Biochemist: The surface our nanobody covers is a stretch of strands and neighbouring loops on a lactoylglutathione lyase/catechol 2,3-dioxygenase related enzyme.

The target sequence is: MAQNSVEESITNVKRLGHVAIRVQDVDRAKAFYIRLGMQLVWDDQDWCYLEAGPSRDGLALLGPGYKAAGPHFAFHFNKKSEVEKAHAELLESGVQVGSLHSHRDGTASFYLKDPEGNWLEMLYHPPEGIPSNQ

The starting nanobody is: EVQLVESGGGLVQAGGSLRLSCAASGFLSRIIRTDWYRQAPGKQRVVVASITRYGFTSYSNSVKGRFTISRDNAKNTVYLQMNSLKPEDTAVYYCAATKLIPMLRFYAYWGQGTQVTVSS

Co-folded model of the target and the binder:
Amino acid sequence: MAQNSVEESITNVKRLGHVAIRVQDVDRAKAFYIRLGMQLVWDDQDWCYLEAGPSRDGLALLGPGYKAAGPHFAFHFNKKSEVEKAHAELLESGVQVGSLHSHRDGTASFYLKDPEGNWLEMLYHPPEGIPSNQ
Amino acid sequence: EVQLVESGGGLVQAGGSLRLSCAASGFLSRIIRTDWYRQAPGKQRVVVASITRYGFTSYSNSVKGRFTISRDNAKNTVYLQMNSLKPEDTAVYYCAATKLIPMLRFYAYWGQGTQVTVSS
């Protein structure tokens, strides 16, 4: 008799903290999400960033001319060390991951692709995380 | 880069008021948001008030109606007006300014903190 195997996680993500999507008309999309109750926190010619809720869940609207980043989603962590640990655990399990960017000023991040080729990010950044010791 | 200096903390009796200031200097372009956090003894640091680059404000439920965040762009200073203070508001108050950096990442600068003590 075959049993379902127990799935073990390689690491433990916390919160799906932001999503970046491509849109054709940034102004129209921005207005739509503001009407859904999102708060505009950055506005530019070719892109904007909105937030919702006390966790500041983010939505980036990337216009056709915005080239600095493409569509992705990000898991946000509460500590820099959690991102570092996640990176090590994924590497140890054989998952291909991007370079760990771990800065003494408090941010840590890396990118990877899921098996379908979608980009995702593991991210810690203040002010969501641990306060500076300075 | 960005430096933040808080001032205005102190000892006040319950029901009193204080105004905190967070003066910012350095390269302030791409700052998307400034927050006031507080950290009570033995507790984690939590946000109490926020103001975006475009002037939208938000507050935690514990301070709504008593605290007001505002900004003076000419002075690059964010204020927290704290009215009807309660002993539960006793904490170190920090300002934090979040900068947008490439690849949709965010970096926060923190002030040193200012102590607020509310006596009963």

Structural biologist: All structures and binding outcomes here are computed, not measured. Numbering is sequential along each chain, without an antibody scheme, and residues are the binder's unless I assign them to the target.

Biochemist: Would the p.Ile32Tyr variant be expected to bind less well than the starting design?

Structural biologist: Yes, weaker binding is predicted. In CDR1, Ile32 rests against target Val41 and Trp42. Tyrosine may be too bulky there, though the variant cannot be placed reliably. The start remains the running best.

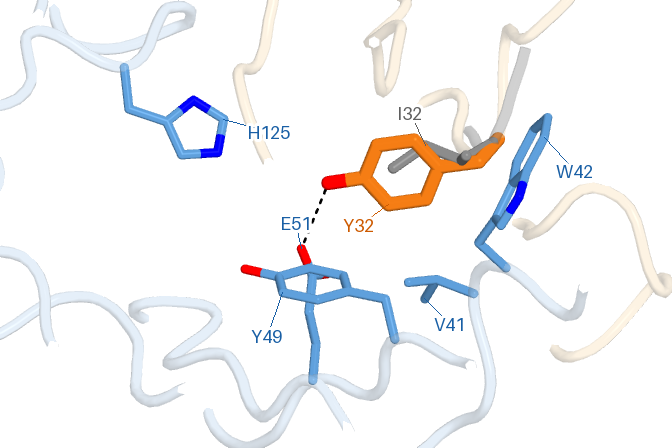
Mutation p.Ile32Tyr, old side chain gray and new orange, with target residues including Val41 and Trp42 in blue. Here and below, any dashes link polar atoms that lie close in one sampled model; the discussion ignores those that don't recur across predictions.

Biochemist: Is p.Met103Val + p.Arg105His + p.Tyr107Arg + p.Ala108Pro expected to enhance or reduce affinity?

Structural biologist: It is expected to enhance it, making this CDR3 design the running best. Position 103 trades a backbone hydrogen bond to target Tyr111 for contact with target Ala68 and Ala69. Position 105 switches its hydrogen bond from target Ser109 to Glu121 and meets target Leu123. Arg107 makes a salt bridge with target Asp105 where tyrosine made a hydrogen bond, and Pro108 keeps target Pro126 but not Pro127. No single mutation can take the credit.

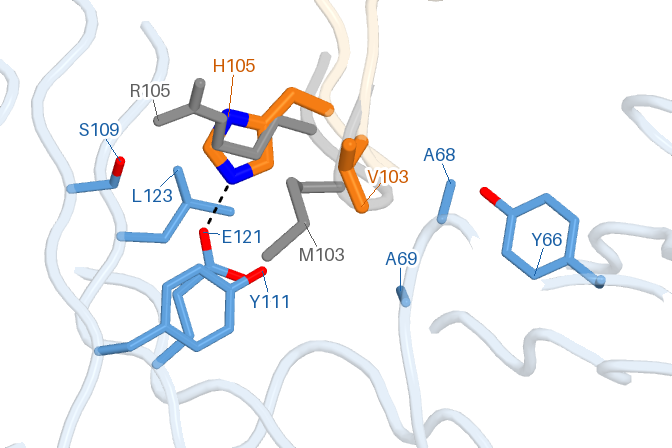
Mutations p.Met103Val + p.Arg105His with target Ala68, Ala69, Ser109, Tyr111 and Glu121.

Biochemist: Does p.Leu104Gly leave binding intact?

Structural biologist: No, it is predicted to impair binding. Leu104 lies against target Trp47 and Ala60, whereas glycine hardly reaches the surface. The pose shifts, and Val103 moves onto target Trp47 and Tyr66, apparently without making up the loss.

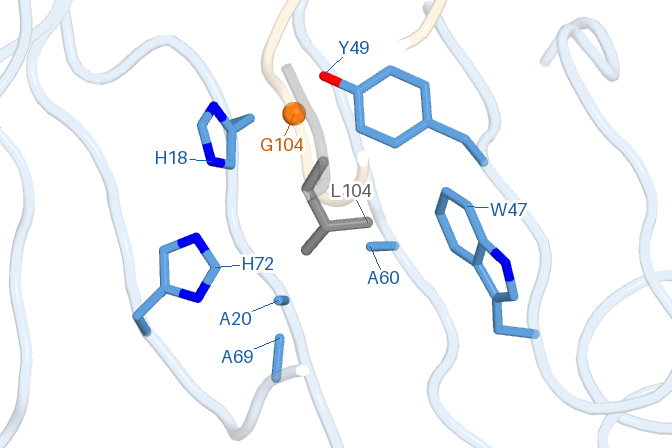
Mutation p.Leu104Gly with target Trp47, Tyr49 and Ala60.

Biochemist: Would p.Ser29Met + p.His105Thr + p.Phe106Trp + p.Pro108Phe be expected to bind less well than the running best?

Structural biologist: Yes, far weaker binding is predicted. Beforehand, Ser29 grazes target Trp42, His105 hydrogen-bonds to target Glu121, and Phe106 and Pro108 meet target Tyr49 and Pro126. The larger side chains may crowd the interface, but without a trustworthy pose the cause stays open.

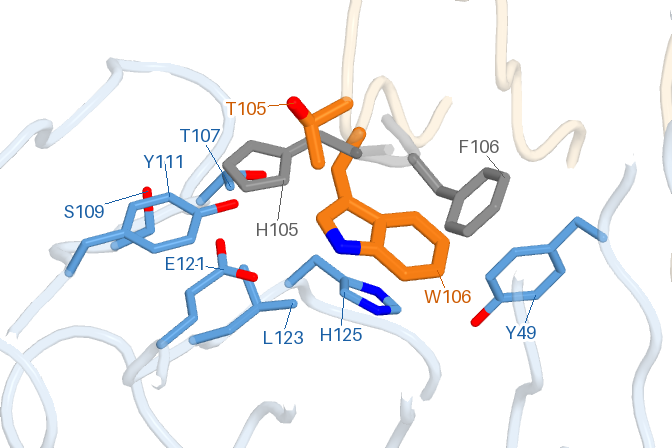
Mutations p.His105Thr + p.Phe106Trp laid onto the earlier pose, with target Tyr49, Glu121 and Leu123.

Biochemist: Is p.Pro108Leu expected to be affinity-enhancing or affinity-reducing?

Structural biologist: It is expected to be neither, so proline stays. Contact passes from target Pro126 to Pro127, plausibly an even exchange of nonpolar surface.

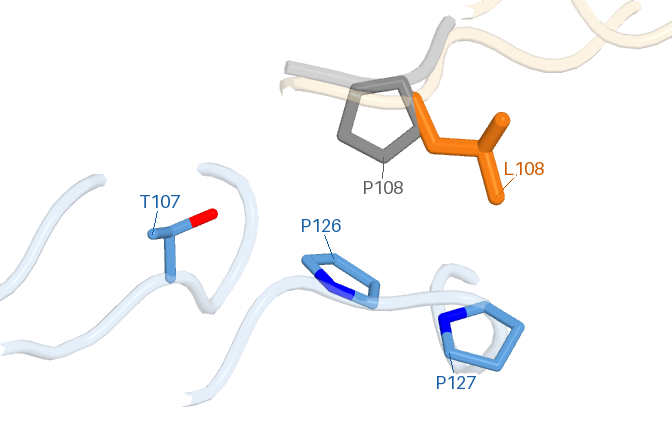
Mutation p.Pro108Leu with target Pro126 and Pro127.

Biochemist: Does p.Pro102Gly leave binding intact?

Structural biologist: Yes, and it improves predicted binding, so it carries forward. Neither residue touches the target steadily. Further along CDR3, Arg107 exchanges its salt bridge with target Asp105 for a hydrogen bond to that residue's backbone. Replacing rigid proline may let the loop settle better, but the contacts alone don't explain the gain.

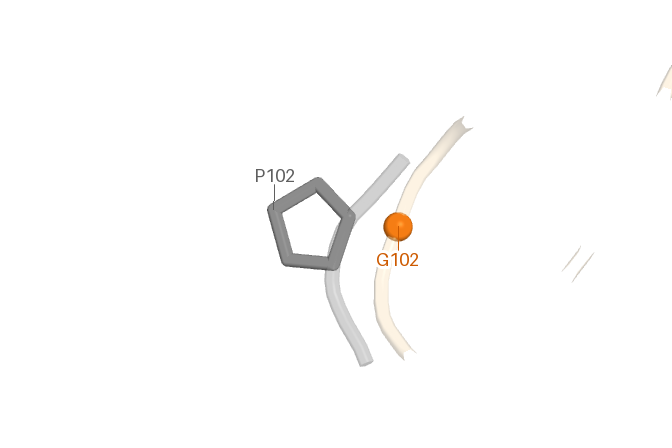
Mutation p.Pro102Gly, with no target residue close enough to draw.

Biochemist: With Gly102 in place, would p.Leu104Gly be expected to bind less well than the running best?

Structural biologist: No; better binding is predicted, and this becomes the running best. Leucine's contacts with target Trp47 and Ala60 again disappear, and Val103 again picks up target Trp47 and Tyr66, while Phe106 loses a backbone hydrogen bond to target His125. Only position 102 distinguishes this from the earlier attempt, so its flexibility may let the loop rearrange without displacing the nanobody.

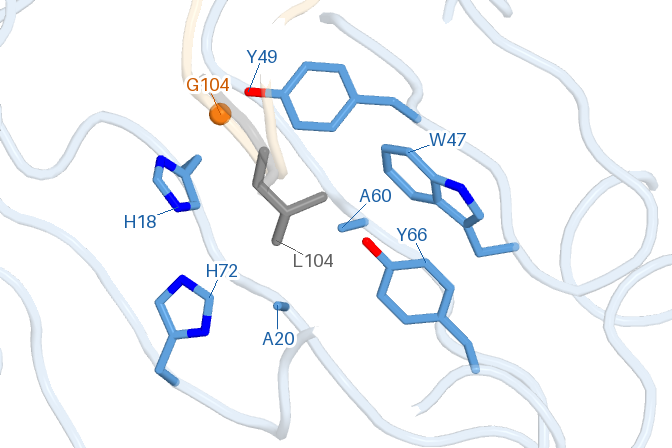
Mutation p.Leu104Gly with target Trp47, Ala60 and Tyr66.

Biochemist: Is p.Ser50Glu + p.Tyr54Phe + p.Leu100Phe + p.Arg107Lys expected to enhance or reduce affinity?

Structural biologist: It is expected to reduce it greatly. In CDR2, Glu50 turns a hydrogen bond with target Arg56 into a salt bridge, but Phe54 lacks the hydroxyl for bonding to the backbone of target Asp43. Phe100 and Lys107 keep their predecessors' partners. Elsewhere, contacts with target Gln39 and Tyr66 vanish, so the blame may be shared.

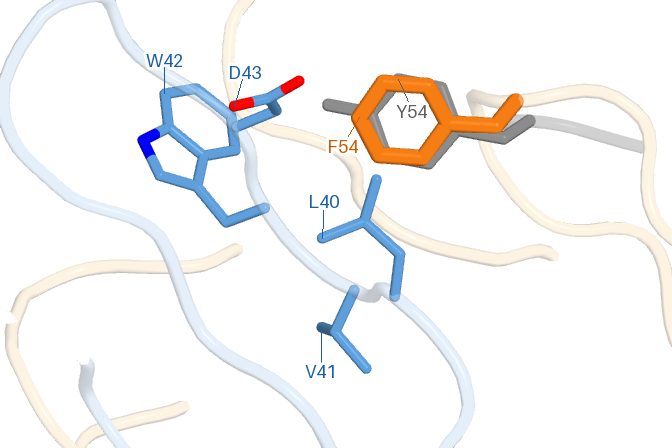
Mutation p.Tyr54Phe with target Leu40, Val41, Trp42 and Asp43.

Biochemist: Does p.Ile32Val + p.Lys99Thr + p.Leu100Val + p.Ile101Leu leave binding intact?

Structural biologist: Yes, predicted binding is essentially untouched, and the running best stands. Val32 still meets target Val41 and Trp42, and Val100 target Trp42 and Trp47, so smaller aliphatic residues seem adequate. Positions 99 and 101 have little or no contact either way.

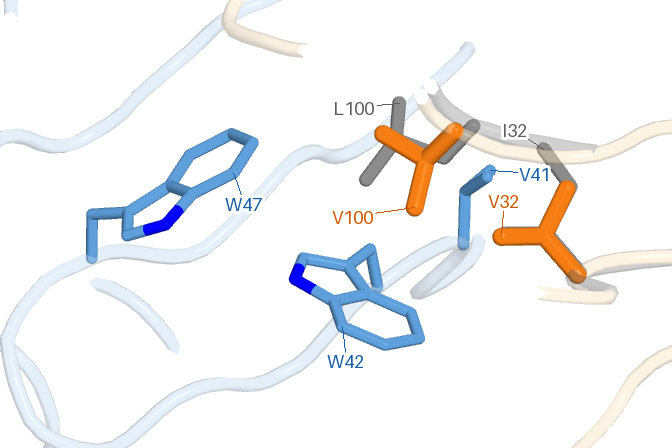
Mutations p.Ile32Val + p.Leu100Val with target Val41, Trp42 and Trp47.

Biochemist: Would p.Ile32Val + p.Phe56His + p.Val103Asn + p.Pro108Phe be expected to bind less well?

Structural biologist: Yes, weaker binding is expected. Positions 32 and 56 keep their partners, and Phe108 leaves target Pro126 for His125, adding a backbone hydrogen bond with target Glu128. Asn103 retains target Trp47 but loses Tyr66 and His72. A polar amide may suit that aromatic patch poorly, though this design doesn't isolate it.

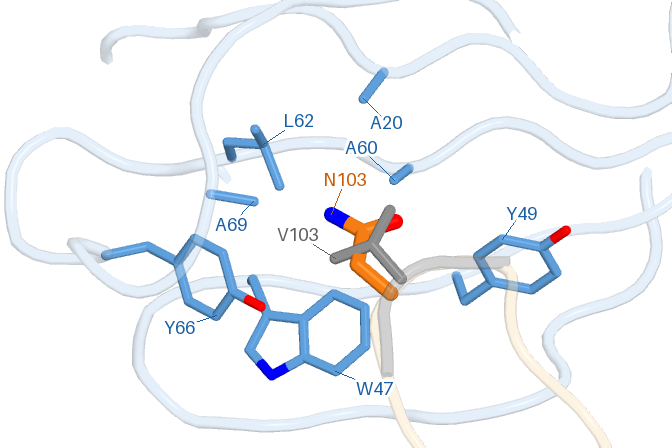
Mutation p.Val103Asn with target Trp47, Leu62 and Tyr66.

Biochemist: Is p.Arg33Phe expected to be affinity-enhancing or affinity-reducing?

Structural biologist: It is expected to be strongly reducing. Arg33 in CDR1 forms salt bridges with target Glu51 and Glu128, despite lying beside the target's positive Arg56. Phenylalanine touches target Val41 and Arg56 but cannot pair with the acids, which probably accounts for the drop.

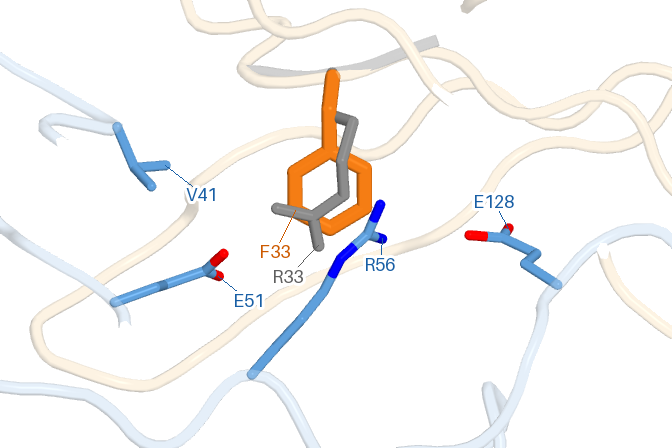
Mutation p.Arg33Phe with target Val41, Glu51, Arg56 and Glu128.

Biochemist: Does p.Tyr54Trp leave binding intact?

Structural biologist: No, it impairs modelled binding. Tryptophan still covers target Leu40 through Asp43, but the hydrogen bond to the latter's backbone goes, as does Thr52's contact with target Gln39. This suggests that tyrosine's hydroxyl matters beyond its ring.

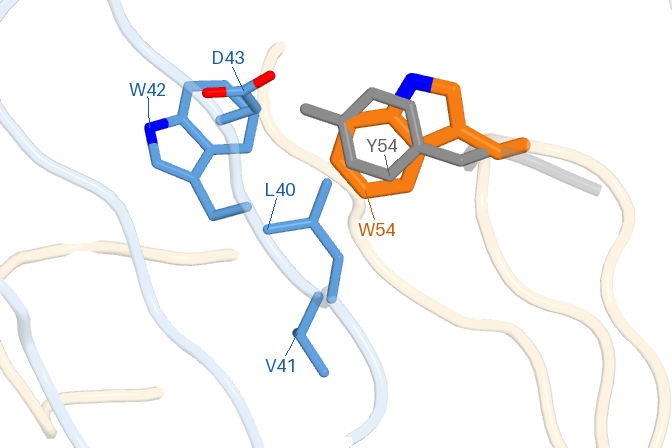
Mutation p.Tyr54Trp with target Leu40 through Asp43.

Biochemist: Would p.Asp35Glu be expected to bind less well than the running best?

Structural biologist: No; better binding is predicted, and Glu35 is kept. Both acids pair with target Arg56 and sit near the like charge of target Glu128. Thr98 gains packing against that glutamate, while Ser50 loses its hydrogen bond to target Arg56 and Thr52 leaves target Gln39. The extra reach may give the salt bridge better geometry.

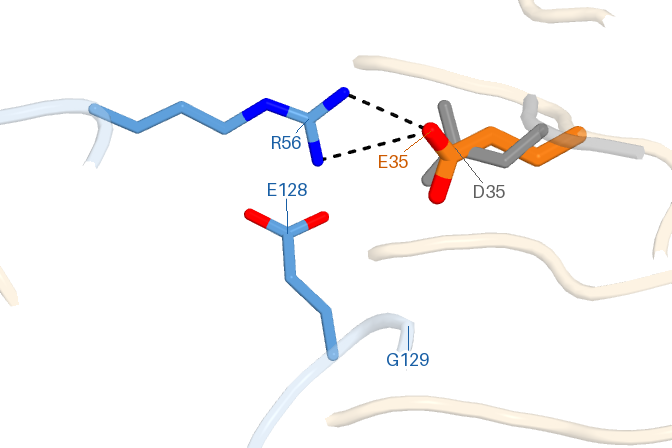
Mutation p.Asp35Glu with target Arg56, Glu128 and Gly129.

Biochemist: Is p.Gly104Asn expected to enhance or reduce affinity?

Structural biologist: It is expected to reduce it sharply. Where glycine only skims the surface, asparagine hydrogen-bonds to target His18 and presses against target Tyr49. However, Arg33 loses its salt bridge with target Glu128, and framework Arg45 leaves target Pro131. With Gly102 present, both leucine and asparagine trail glycine, so a side chain here may disturb the wider fit.

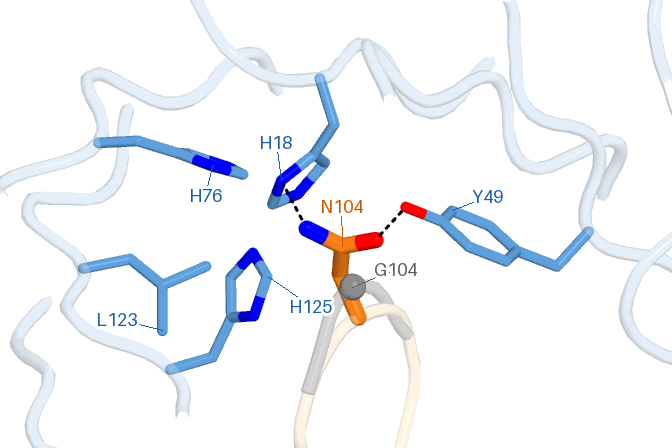
Mutation p.Gly104Asn with target His18, Tyr49 and His76.

Biochemist: Does p.Leu100Met leave binding intact?

Structural biologist: Yes, computed binding is essentially unchanged, so leucine stays. Methionine keeps target Trp42 and Trp47 and also reaches Tyr49. A nonpolar chain against the tryptophans seems to be enough.

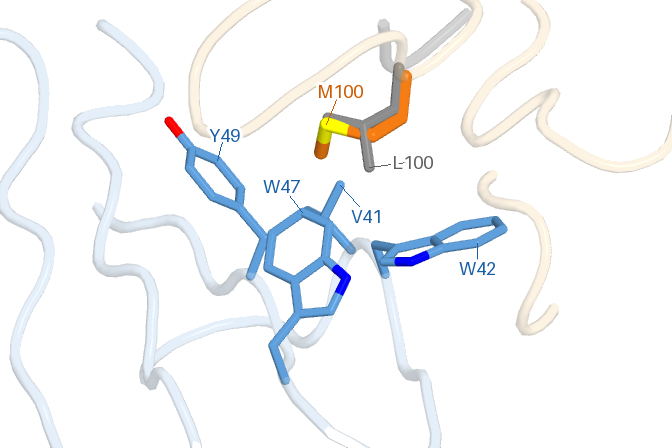
Mutation p.Leu100Met with target Trp42, Trp47 and Tyr49.

Biochemist: Would p.Arg30His + p.Glu35Asp + p.Tyr54Trp + p.Arg107Tyr be expected to bind less well?

Structural biologist: Yes, much weaker binding is predicted. His30 keeps target Trp42, and Tyr107 adds contact with target Pro126 and a hydrogen bond to the backbone of target Asp105. But Asp35 scarcely reaches target Arg56, and Trp54 loses the hydrogen bond to target Asp43. Both are disfavored in single comparisons, so both plausibly contribute.

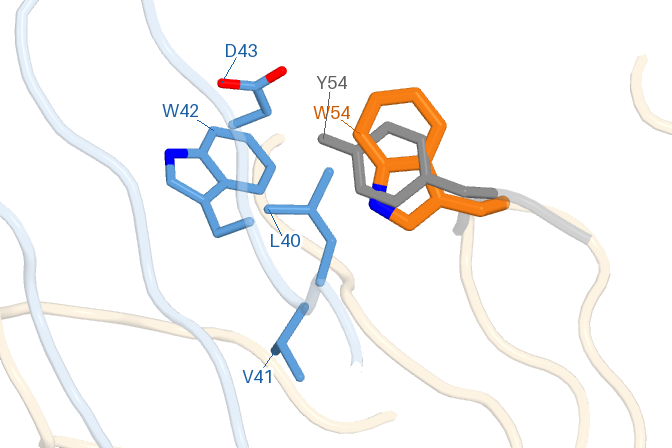
Mutation p.Tyr54Trp beside target Leu40, Val41, Trp42 and Asp43.

Biochemist: Is p.Ile101Val expected to be affinity-enhancing or affinity-reducing?

Structural biologist: It is expected to be neither, and isoleucine stays. Ile101 only brushes target Asp105 and Thr107, so presumably little is lost when the shorter valine makes no lasting contact.

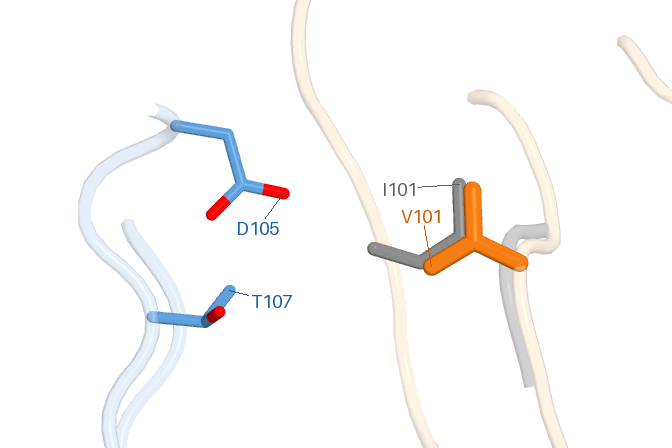
Mutation p.Ile101Val with target Asp105 and Thr107.

Biochemist: Which design is best overall?

Structural biologist: The one carrying p.Asp35Glu + p.Pro102Gly + p.Met103Val + p.Leu104Gly + p.Arg105His + p.Tyr107Arg + p.Ala108Pro. It is predicted to bind far better than the start, with a confidently modelled interface.

Its sequence is: EVQLVESGGGLVQAGGSLRLSCAASGFLSRIIRTEWYRQAPGKQRVVVASITRYGFTSYSNSVKGRFTISRDNAKNTVYLQMNSLKPEDTAVYYCAATKLIGVGHFRPYWGQGTQVTVSS

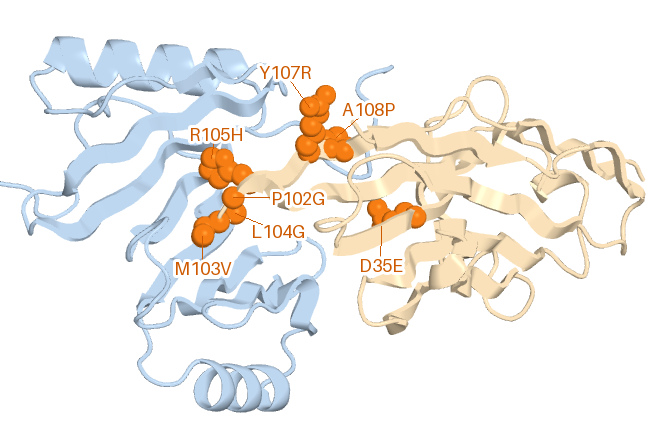
The final complex, target pale blue and binder pale orange, with side chains that differ from the start as orange spheres.

Biochemist: What does this target want from a binder?

Structural biologist: The predictions favor aliphatic side chains at 32 and 100 against target Val41, Trp42 and Trp47, with Tyr54 bonding to the backbone of target Asp43. They favor matched charges: Arg33 for target Glu51 and Glu128, and Glu35 for target Arg56.

In CDR3, they favor Gly102 and, once that is present, Gly104, with Val103 against target Trp47 and Tyr66. His105, Arg107 and Pro108 meet target Glu121, Asp105 and Pro126, though their benefit appears only as part of a group.

They argue against tyrosine at 32, phenylalanine at 33, other aromatics at 54, and leucine or asparagine at 104 in the loosened loop, even when the substitute makes new contacts of its own.